# A nanobody against the helix-and-strand edge of a phosphoesterase

The site on this bacterial phosphoesterase poses a problem of mixed chemistry. Leucines and valines from a strand and its neighboring helices and loops lie among glutamates, a lysine and exposed backbone groups. A binder has to cover the nonpolar surface without stranding the polar groups that would otherwise be satisfied by water.

Target sequence: MRIGVISDTHLPGYSNRLKKIVERYFSDVDLILHAGDLVDLGVLEVFGERPVKAVCGNMDPLSVRRVLPDRLILEIKGFRLGIMHGWGSGANLEEKLYSVLGPVDCLIYGHTHFPVNRKKEGVLFFNPGSALEKRYAPVNTVGILEIGEAITGNILKIEIEKEP

Starting nanobody: QVQLQESGGGSVQPGGSLTLSCAASGYAFKYLAMGWFRQAPGKENEGVAAINSSGGRTTYADSVKGRFTISRDNAKDTVYLRMNSLKPEDTAIYYCASALTINLRAEYYDYWGQGTQVTVSS

A model of the two together, with the target as the first chain:
């Protein structure tokens, strides 16, 4: 099972650039996870009929927070995946998130705009980075999770530039 | 959050019609895709029909195309399933559910109603 992971899109609505990113990097995924900071629910339309689960983030307005939960736990192929955006300065963020989500096989988060694909004490910590925001991240990225006999992650650098 | 409650189930003869309703409460309904699912005794949950948040796009299982119509009224926070030309194999508990995007995969739906029984028999 392939999962597309995206976070920190920070868009005011539908975006053709985001649609191109989804078509290029998420064309063959079974599920999309959005780890928060959408800013507007209209961005979800770019995913089409692809299944989506999402959490809200710290920059999401009330219109988004009324619809999206602040955390999710998913059970997929016997694995437990926890999803929460994150908060604060980023110091000890993974430890804080783990204490909130509890035991998981994969912990998915955003907030920092820095991609993470790291296993620590049997837990895969996975942050897809920011798909579109350039001011706070060195590159824009998305993530892929592969779930089979194990969970493995891959961070993909986005190479679709702005077009006239 | 959204809470969902189905109504309109019952018994009908083959070839008959029923319309199911699903009333939603909460702020989120107009932002959500909605689906109808069914589970017959001893069978897995099956996607029947789904509709996007605006109502502009629908999808149907092949087994019900041409016979069933999903619709929604966002002013009344209600989604409908009009079922025509009912067959014995349509006998099931029918569930209303919500998701962020339109699809017929039960595992991707977030909130579920309690179900309403539809029985098609002579």
């Amino acid at each position: 099972m392939r999962i597309g992971v995206i976070s920190d899109t920070h868009l005011p609505g539908y975006s053709n650039r985001l649609k191109k990113i989804v078509e290029r990097y998420f064309s063959d995924v079974d599920l999309i996870l959005h780890a928060g900071d959408l800013v507007d629910l209209g961005v979800l339309e770019v995913f089409g009929e692809r299944p989506v689960k999402a959490v809200c983030g710290n920059m999401d307005p009330l219109s988004v927070r009324r619809v999206l939960p602040d955390r999710l736990i998913l059970e997929i192929k016997g694995f437990r995946l926890g999803i929460m955006h994150g908060w604060g300065s980023g110091a000890n963020l993974e430890e804080k998130l783990y204490s909130v989500l509890g035991p998981v096989d994969c912990l998915i988060y955003g907030h920092t705009h820095f991609p993470v694909n790291r296993k620590k004490e049997g837990v895969l910590f996975f942050n897809p980075g920011s798909a579109l925001e350039k001011r706070y991240a060195p590159v824009n990225t998305v993530g892929i999770l592969e779930i089979g006999e194990a969970i493995t992650g891959n961070i993909l650098k986005i190479e679709i530039e702005k077009e006239p | 959050q959204v809470q969902l409650q189905e109504s309109g189930g019952g018994s009908v003869q083959p070839g008959g019609s029923l319309t199911l309703s699903c009333a939603a409460s909460g702020y989120a309904f107009k932002y959500l895709a909605m689906g109808w699912f069914r589970q017959a005794p001893g069978k897995e949950n099956e996607g029947v029909a789904a509709i996007n948040s605006s109502g502009g796009r629908t999808t149907y299982a092949d087994s019900v195309k041409g016979r069933f119509t999903i619709s929604r009224d966002n002013a009344k926070d209600t989604v409908y399933l009009r079922m025509n030309s009912l067959k014995p194999e349509d006998t099931a508990i029918y569930y209303c559910a919500s998701a962020l995007t339109i699809n017929l995969r039960a595992e991707y739906y977030d909130y579920w109603g309690q179900g309403t029984q539809v029985t098609v028999s002579s």

Residues are numbered sequentially along each chain, not by an antibody scheme. All structures and outcomes here are computed predictions, untested by experiment. Each candidate is built on the best design so far, the incumbent, and compared with it. Mutations are always in the binder.

## CDR3 along the strand, with CDR2 beside it

The first candidate combines L100->I and Y108->H, both in CDR3. L100 nestles among the target's L44, V52, K53, A54 and L68, while Y108 covers its M1, L31 and P51. Adding these mutations should make binding much weaker. The model cannot place the binder reliably. Earlier branching at 100 or a smaller, more polar ring at 108 could each spoil a nonpolar fit.

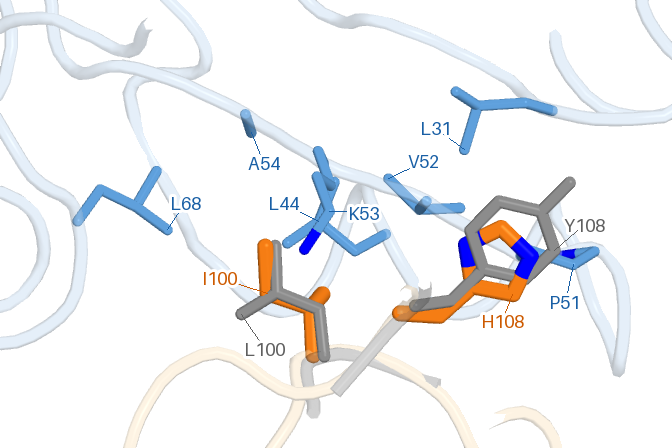
L100->I and Y108->H near the target's L31, L44, P51 and V52, with old side chains in gray, new ones in orange and target residues in blue. Only one of the repeated predictions is pictured each time, with dashes for its possible hydrogen bonds; the text follows the consensus of the predictions, so the two can differ.

Next come L32->T in CDR1 and R57->K in CDR2. L32 only grazes the target's V67, and R57 forms a salt bridge with its E49. Predicted binding falls far below the incumbent's, and no dependable complex emerges. Lysine keeps the charge but has less reach than arginine, while L32 may support the binder's own loops.

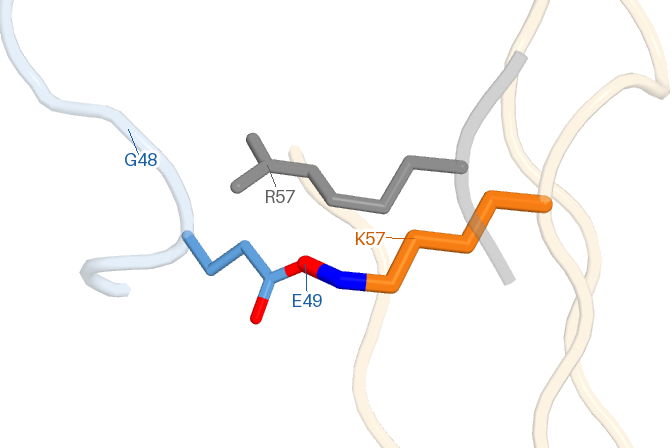
R57->K beside the target's G48 and E49.

N103->D and Y108->S alter a CDR3 asparagine that brushes the target's E49 and P51, and the tyrosine over its M1, L31 and P51. Predicted affinity decreases sharply, leaving the docking uncertain. Aspartate would bring negative charge near a glutamate, and serine would uncover the nonpolar patch.

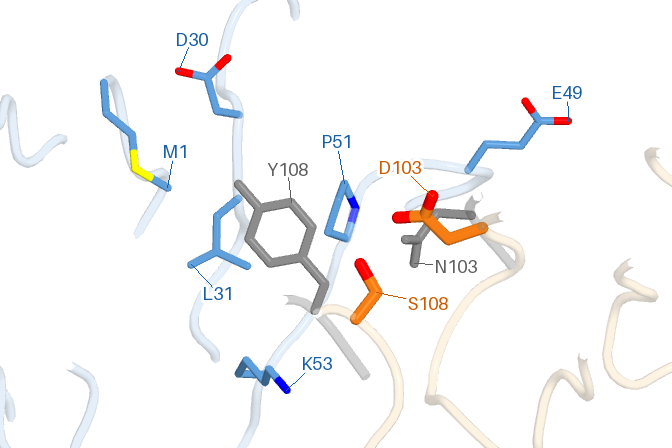
Y108->S and N103->D with the target's M1, L31, E49 and P51.

T101->L accompanies Y108->L. In CDR3, T101 rests against the target's V52 and hydrogen-bonds to the backbone of R50 and V52, while Y108 lies over the patch around P51. Given these mutations, the model expects greatly diminished binding. It finds no convincing arrangement. Leucine lacks threonine's hydroxyl, which may leave target backbone groups unpaired, although the lost ring is also suspect.

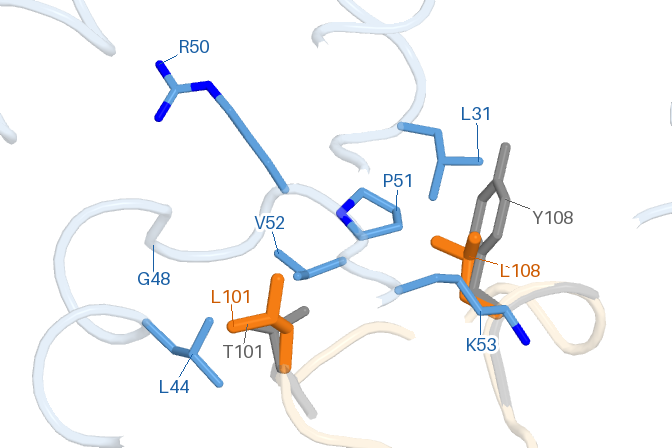
T101->L and Y108->L, laid onto the incumbent's pose, near the target's L31, R50, P51 and V52.

I102->F and Y108->R replace the CDR3 isoleucine that leans on the target's E49 and the tyrosine covering its M1, L31 and P51. Assessed against the target, this candidate shows a large predicted loss in affinity. Its placement is unresolved. A charged arginine seems ill suited to a nonpolar patch, and the phenylalanine cannot be judged separately here.

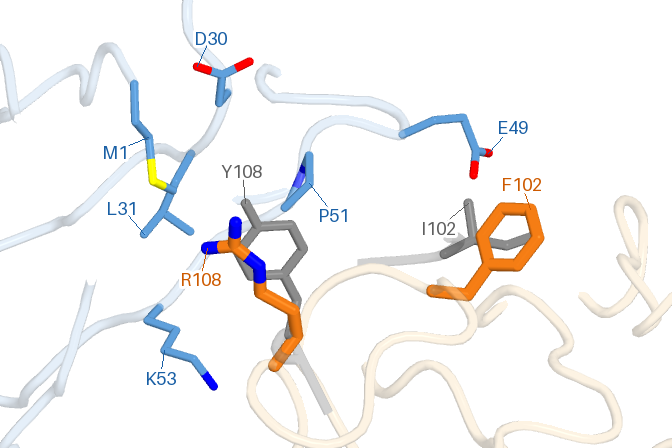
Y108->R and I102->F with the target's M1, L31, E49 and P51.

## The CDR1 rim and the neighboring CDR3 contacts

Y31->K is paired with D110->L. In CDR1, Y31 lies against the target's L41 and V67; in CDR3, D110 forms a salt bridge with its K53. These mutations should weaken binding greatly, and the model settles on no binding mode. Both plausibly create a mismatch, one bringing charge to a hydrophobic surface and the other depriving a charge of its partner.

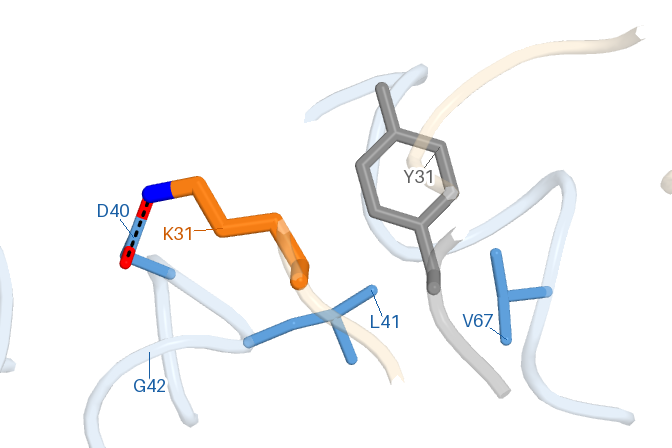
Y31->K near the target's D40, L41, G42 and V67.

I102->R and Y108->L change the residue against the target's E49 and the ring over its M1, L31 and P51. Predicted binding is plainly down from the incumbent's. R102 gains a salt bridge to E49, and L108 touches P51 and K53 but misses M1 and L31. The binder's Y31 trades the target's V67 for G42, its T101 meets R50, and its Y111 hydrogen-bonds to the V67 backbone. These new contacts apparently do not repay the lost nonpolar cover.

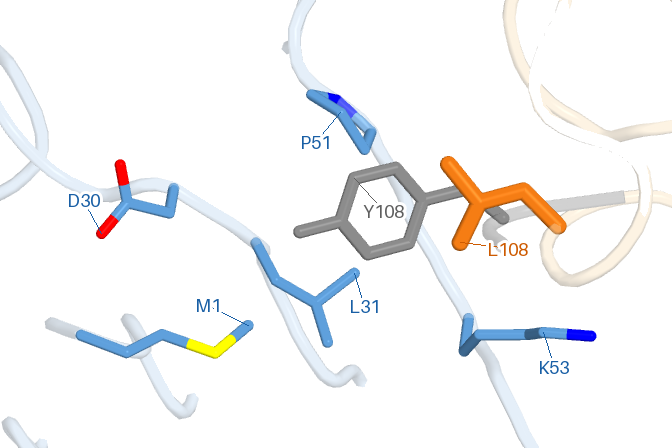
Y108->L with the target's M1, L31, P51 and K53.

Y31->L and L100->K replace the ring on the target's L41 and V67 and the leucine in the pocket lined by its L44, V52, A54 and L68. Affinity is predicted to drop steeply, with no trustworthy complex. Burying a lysine among these side chains would be costly, though the change at 31 may contribute.

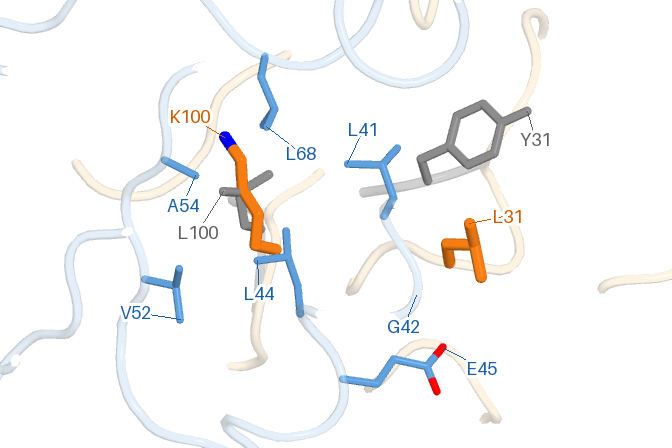
L100->K and Y31->L among the target's L41, L44, V52, A54 and L68.

Y31->F comes with Y109->H. Y31 contacts the target's L41 and V67, whereas Y109 in CDR3 just skims its K53. Given this pair, the model expects plainly improved binding. F31 keeps the same partners, and H109 makes no lasting contact with the target. Shedding a hydroxyl while keeping the ring may suit this nonpolar rim, but the contacts do not reveal which mutation helps. Both are carried forward in the new incumbent.

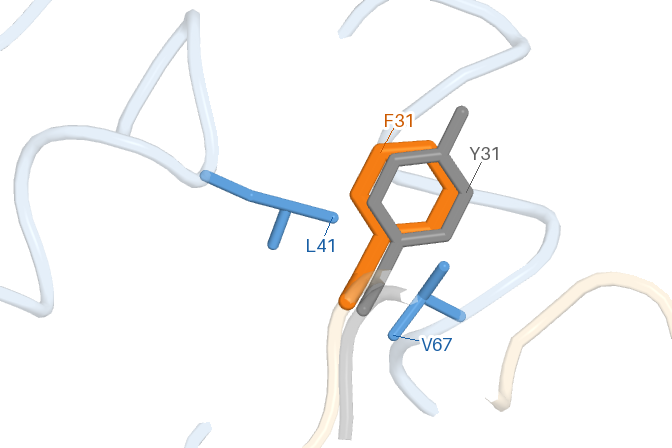
Y31->F against the target's L41 and V67.

Y27->R and L100->G follow. Y27 in CDR1 now lies along the target's R66 and V67, and L100 fills the pocket beside its L44 and L68. The prediction is a large loss in affinity, without a credible docked structure. Glycine would empty the pocket and loosen CDR3, while the new arginine could repel the target's R66.

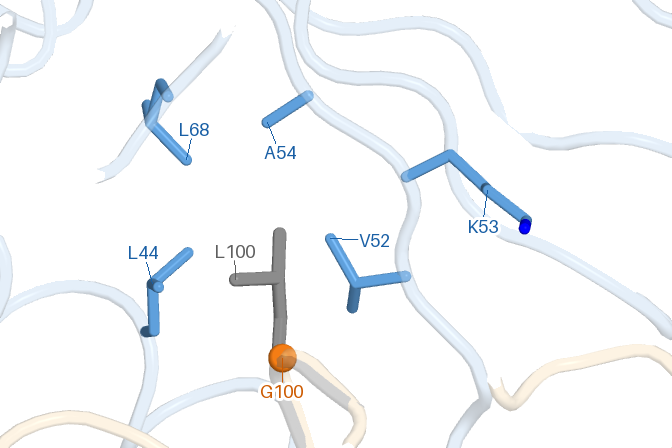
L100->G, laid onto the incumbent's pose, with the target's L44, V52, A54 and L68.

## The acidic edge and its flanks

T59->F and Y108->M alter a CDR2 threonine at the fringe of the target's E49 and the tyrosine over its M1, L31 and P51. Adding them should make binding far weaker. F59 leans on E49, and M108 reaches L31, P51, V52 and K53. However, the binder's Y27 and F31 both leave the target's V67, and T101 loses its hydrogen bond to the V52 backbone. The local contacts seem to come at the expense of the wider fit.

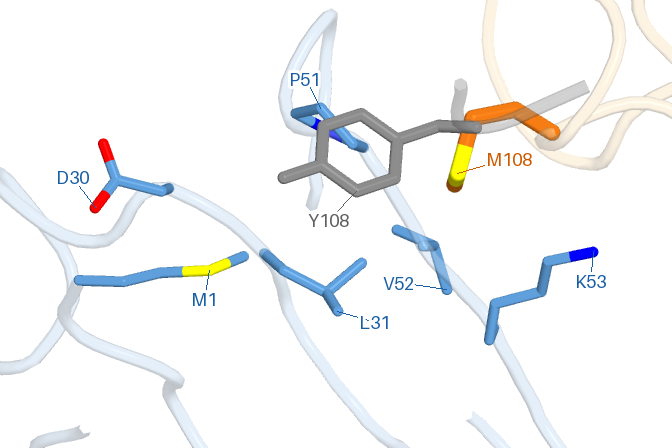
Y108->M with the target's M1, L31, P51, V52 and K53.

S53->T is combined with I102->F. The binder's S53, in CDR2, makes only glancing contact with the target's E45, and I102 rests on its E49. Predicted binding is up by a wide margin. T53 hydrogen-bonds to E45, and F102 spreads over G48 as well as E49. The binder's T59 now touches and hydrogen-bonds to E49, while the R57 salt bridge disappears.

Threonine's methyl group may help orient its hydroxyl, and glycine leaves room for a flat ring to approach the backbone, but neither effect is isolated. This candidate becomes the incumbent. Its phenylalanine also suggests that Y108->R was the liability when paired with I102->F earlier.

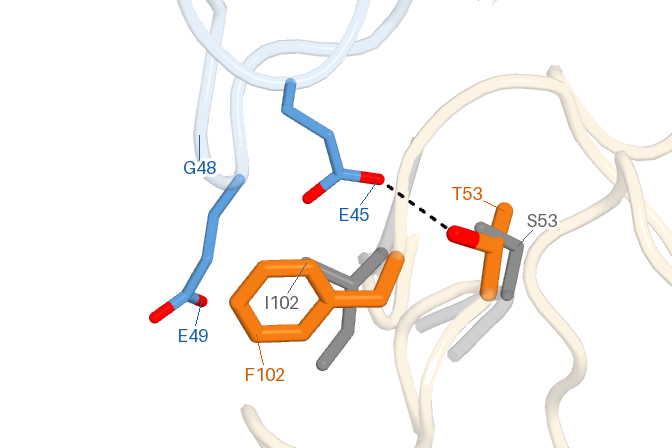
I102->F and S53->T beside the target's E45, G48 and E49.

T101->V and D110->L act on a threonine that touches the target's V52 and hydrogen-bonds to its R50 backbone, and on the aspartate paired with its K53. Predicted affinity is greatly decreased, and the binder's position becomes uncertain. Valine has nearly the shape of threonine, so the missing polar interactions, at either position or both, are a likely cause.

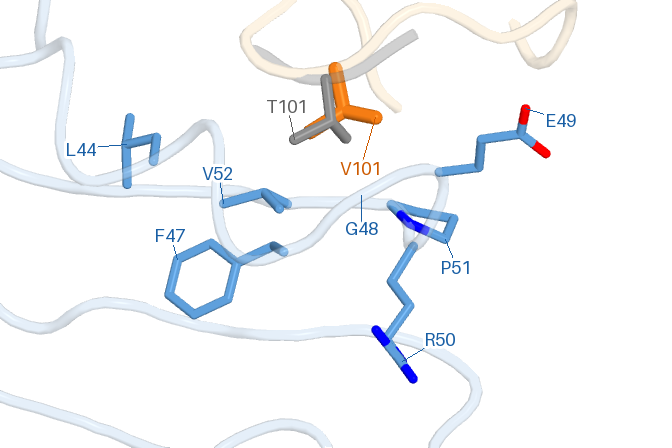
T101->V near the target's G48, E49, R50, P51 and V52.

F31->I and L100->F swap aromatic and aliphatic character at two nonpolar sites, the rim formed by the target's L41 and V67 and the pocket beside its L44, V52 and L68. The model expects severely diminished binding and offers no reliable complex. Both residues remain hydrophobic, which points to shape: a ring may crowd the pocket, and isoleucine may cover the rim poorly.

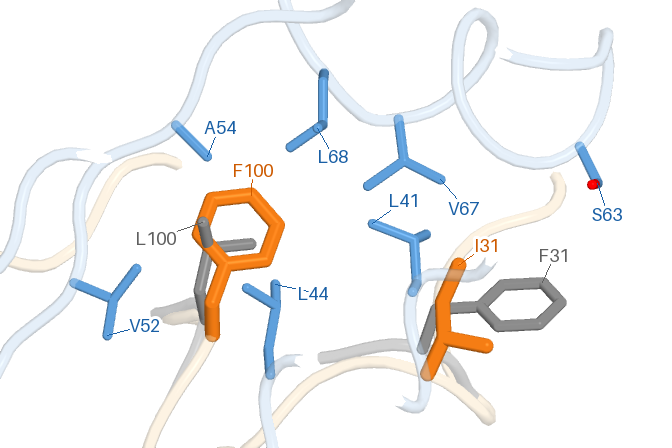
L100->F and F31->I among the target's L41, L44, V52, V67 and L68.

Y27->L and T59->G replace the ring along the target's R66 and V67 and the threonine hydrogen-bonded to its E49. The computed result is a large loss in affinity. Neither new residue keeps a hold on the target. The binder's F31 leaves V67, its F102 leaves G48, and its N52 loses a hydrogen bond that the incumbent makes to E45. The R57 salt bridge to E49 returns, but seemingly cannot offset loosening at both edges.

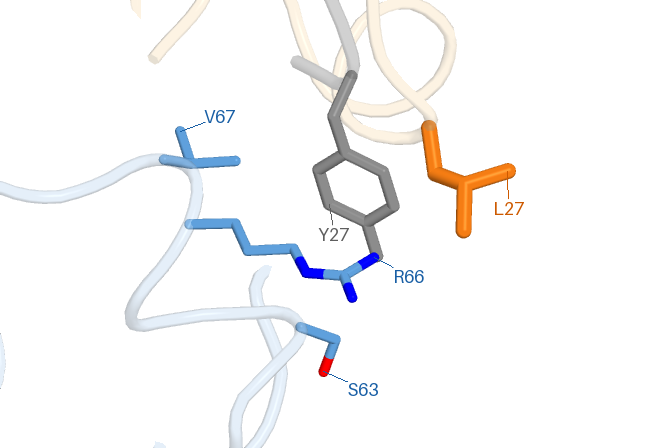
Y27->L near the target's S63, R66 and V67.

## The surface around the target's K53

L32->N is joined by Y108->L. L32 lies at the margin of the target's V67, and in this incumbent Y108 covers its L31, P51 and K53. The pair should make binding much weaker, and no well-defined complex results. Leucine offers less flat surface than tyrosine, and a polar residue at 32 might unsettle CDR1.

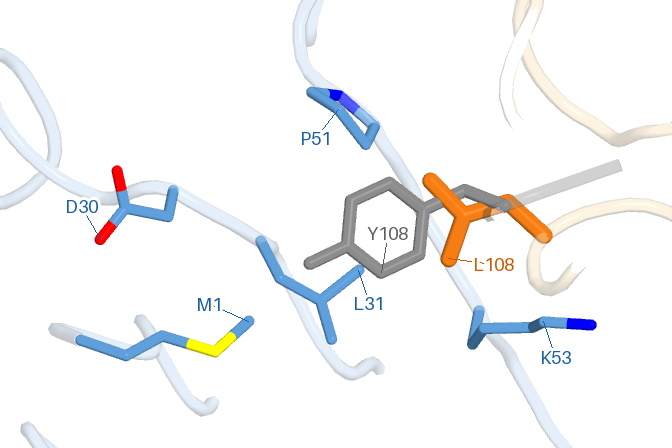
Y108->L with the target's D30, L31, P51 and K53.

Y108->L is also tried with H109->Y, which restores the original tyrosine. Y108 spans the target's L31, P51 and K53, while H109 has no regular partner there. Predicted binding is far below the incumbent's. L108 keeps the same neighbors, and the backbones of Y109 and the binder's E107 hydrogen-bond to K53. The binder sits differently, however, regaining the R57 salt bridge and bringing T101 against the target's R50, while Y27 and F31 leave V67 and N52 leaves E45. That displacement probably outweighs the added bonds.

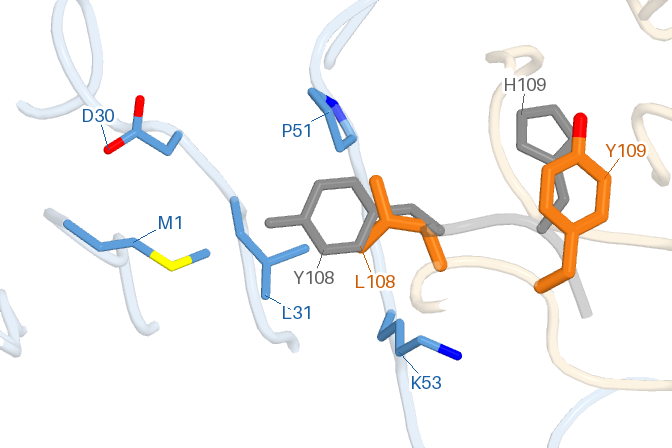
Y108->L and H109->Y beside the target's L31, P51 and K53.

L100->I and D110->Y change the leucine among the target's L44, V52, K53, A54 and L68 and the aspartate bridged to K53. Predicted affinity decreases markedly. I100 keeps those neighbors, while Y110 reaches K53, P69 and L72 and hydrogen-bonds to the A54 backbone. The binder reorients, bringing L32 to the target's V67 and both R57 and T101 to its E49. Again Y27 and F31 leave V67 and N52 leaves E45, losses that, with the missing K53 salt bridge, may explain the result.

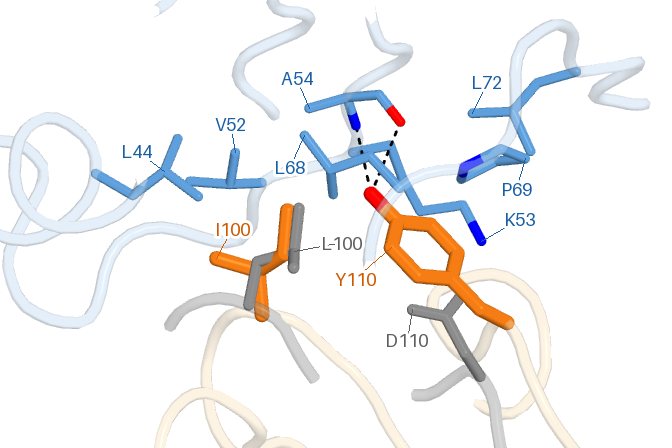
L100->I and D110->Y with the target's L44, K53, A54, L68, P69 and L72.

## The interface as a whole

The best design overall carries Y31->F, S53->T, I102->F and Y109->H. It is predicted to bind far better than the starting nanobody, and its interface is modelled with confidence.

Final nanobody: QVQLQESGGGSVQPGGSLTLSCAASGYAFKFLAMGWFRQAPGKENEGVAAINTSGGRTTYADSVKGRFTISRDNAKDTVYLRMNSLKPEDTAIYYCASALTFNLRAEYHDYWGQGTQVTVSS

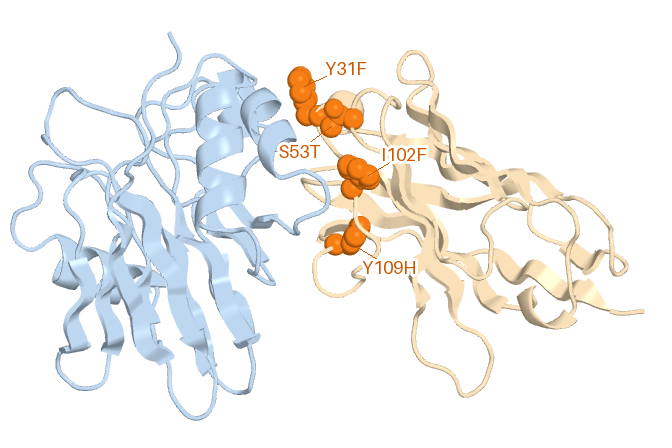
The final complex, with the target in pale blue, the binder in pale orange and side chains that differ from the start as orange spheres.

Because mutations came in pairs, the preferences at single positions are inferences. The predictions favor a CDR3 with leucine at 100 in the pocket lined by the target's L44, V52, A54 and L68, and threonine at 101 bonded to the target's backbone. They also favor phenylalanine at 102 over the target's G48 and E49, tyrosine at 108 across its L31, P51 and K53, and aspartate at 110 opposite K53.

On the flanks, they favor aromatic rings at binder positions 27 and 31, along the target's R66, V67 and L41, with leucine retained at 32. The target's E45 and E49 are best met in these models by neutral hydrogen-bond donors, the binder's N52, T53 and T59, and a salt bridge to E49 appears dispensable.

The predictions discourage placing charge on the nonpolar surfaces, reshaping the leucine at 100, giving up the ring at 108, and removing the polar groups at 101 and 110. They also weigh against new local contacts that come at the price of CDR1's hold on the target's V67.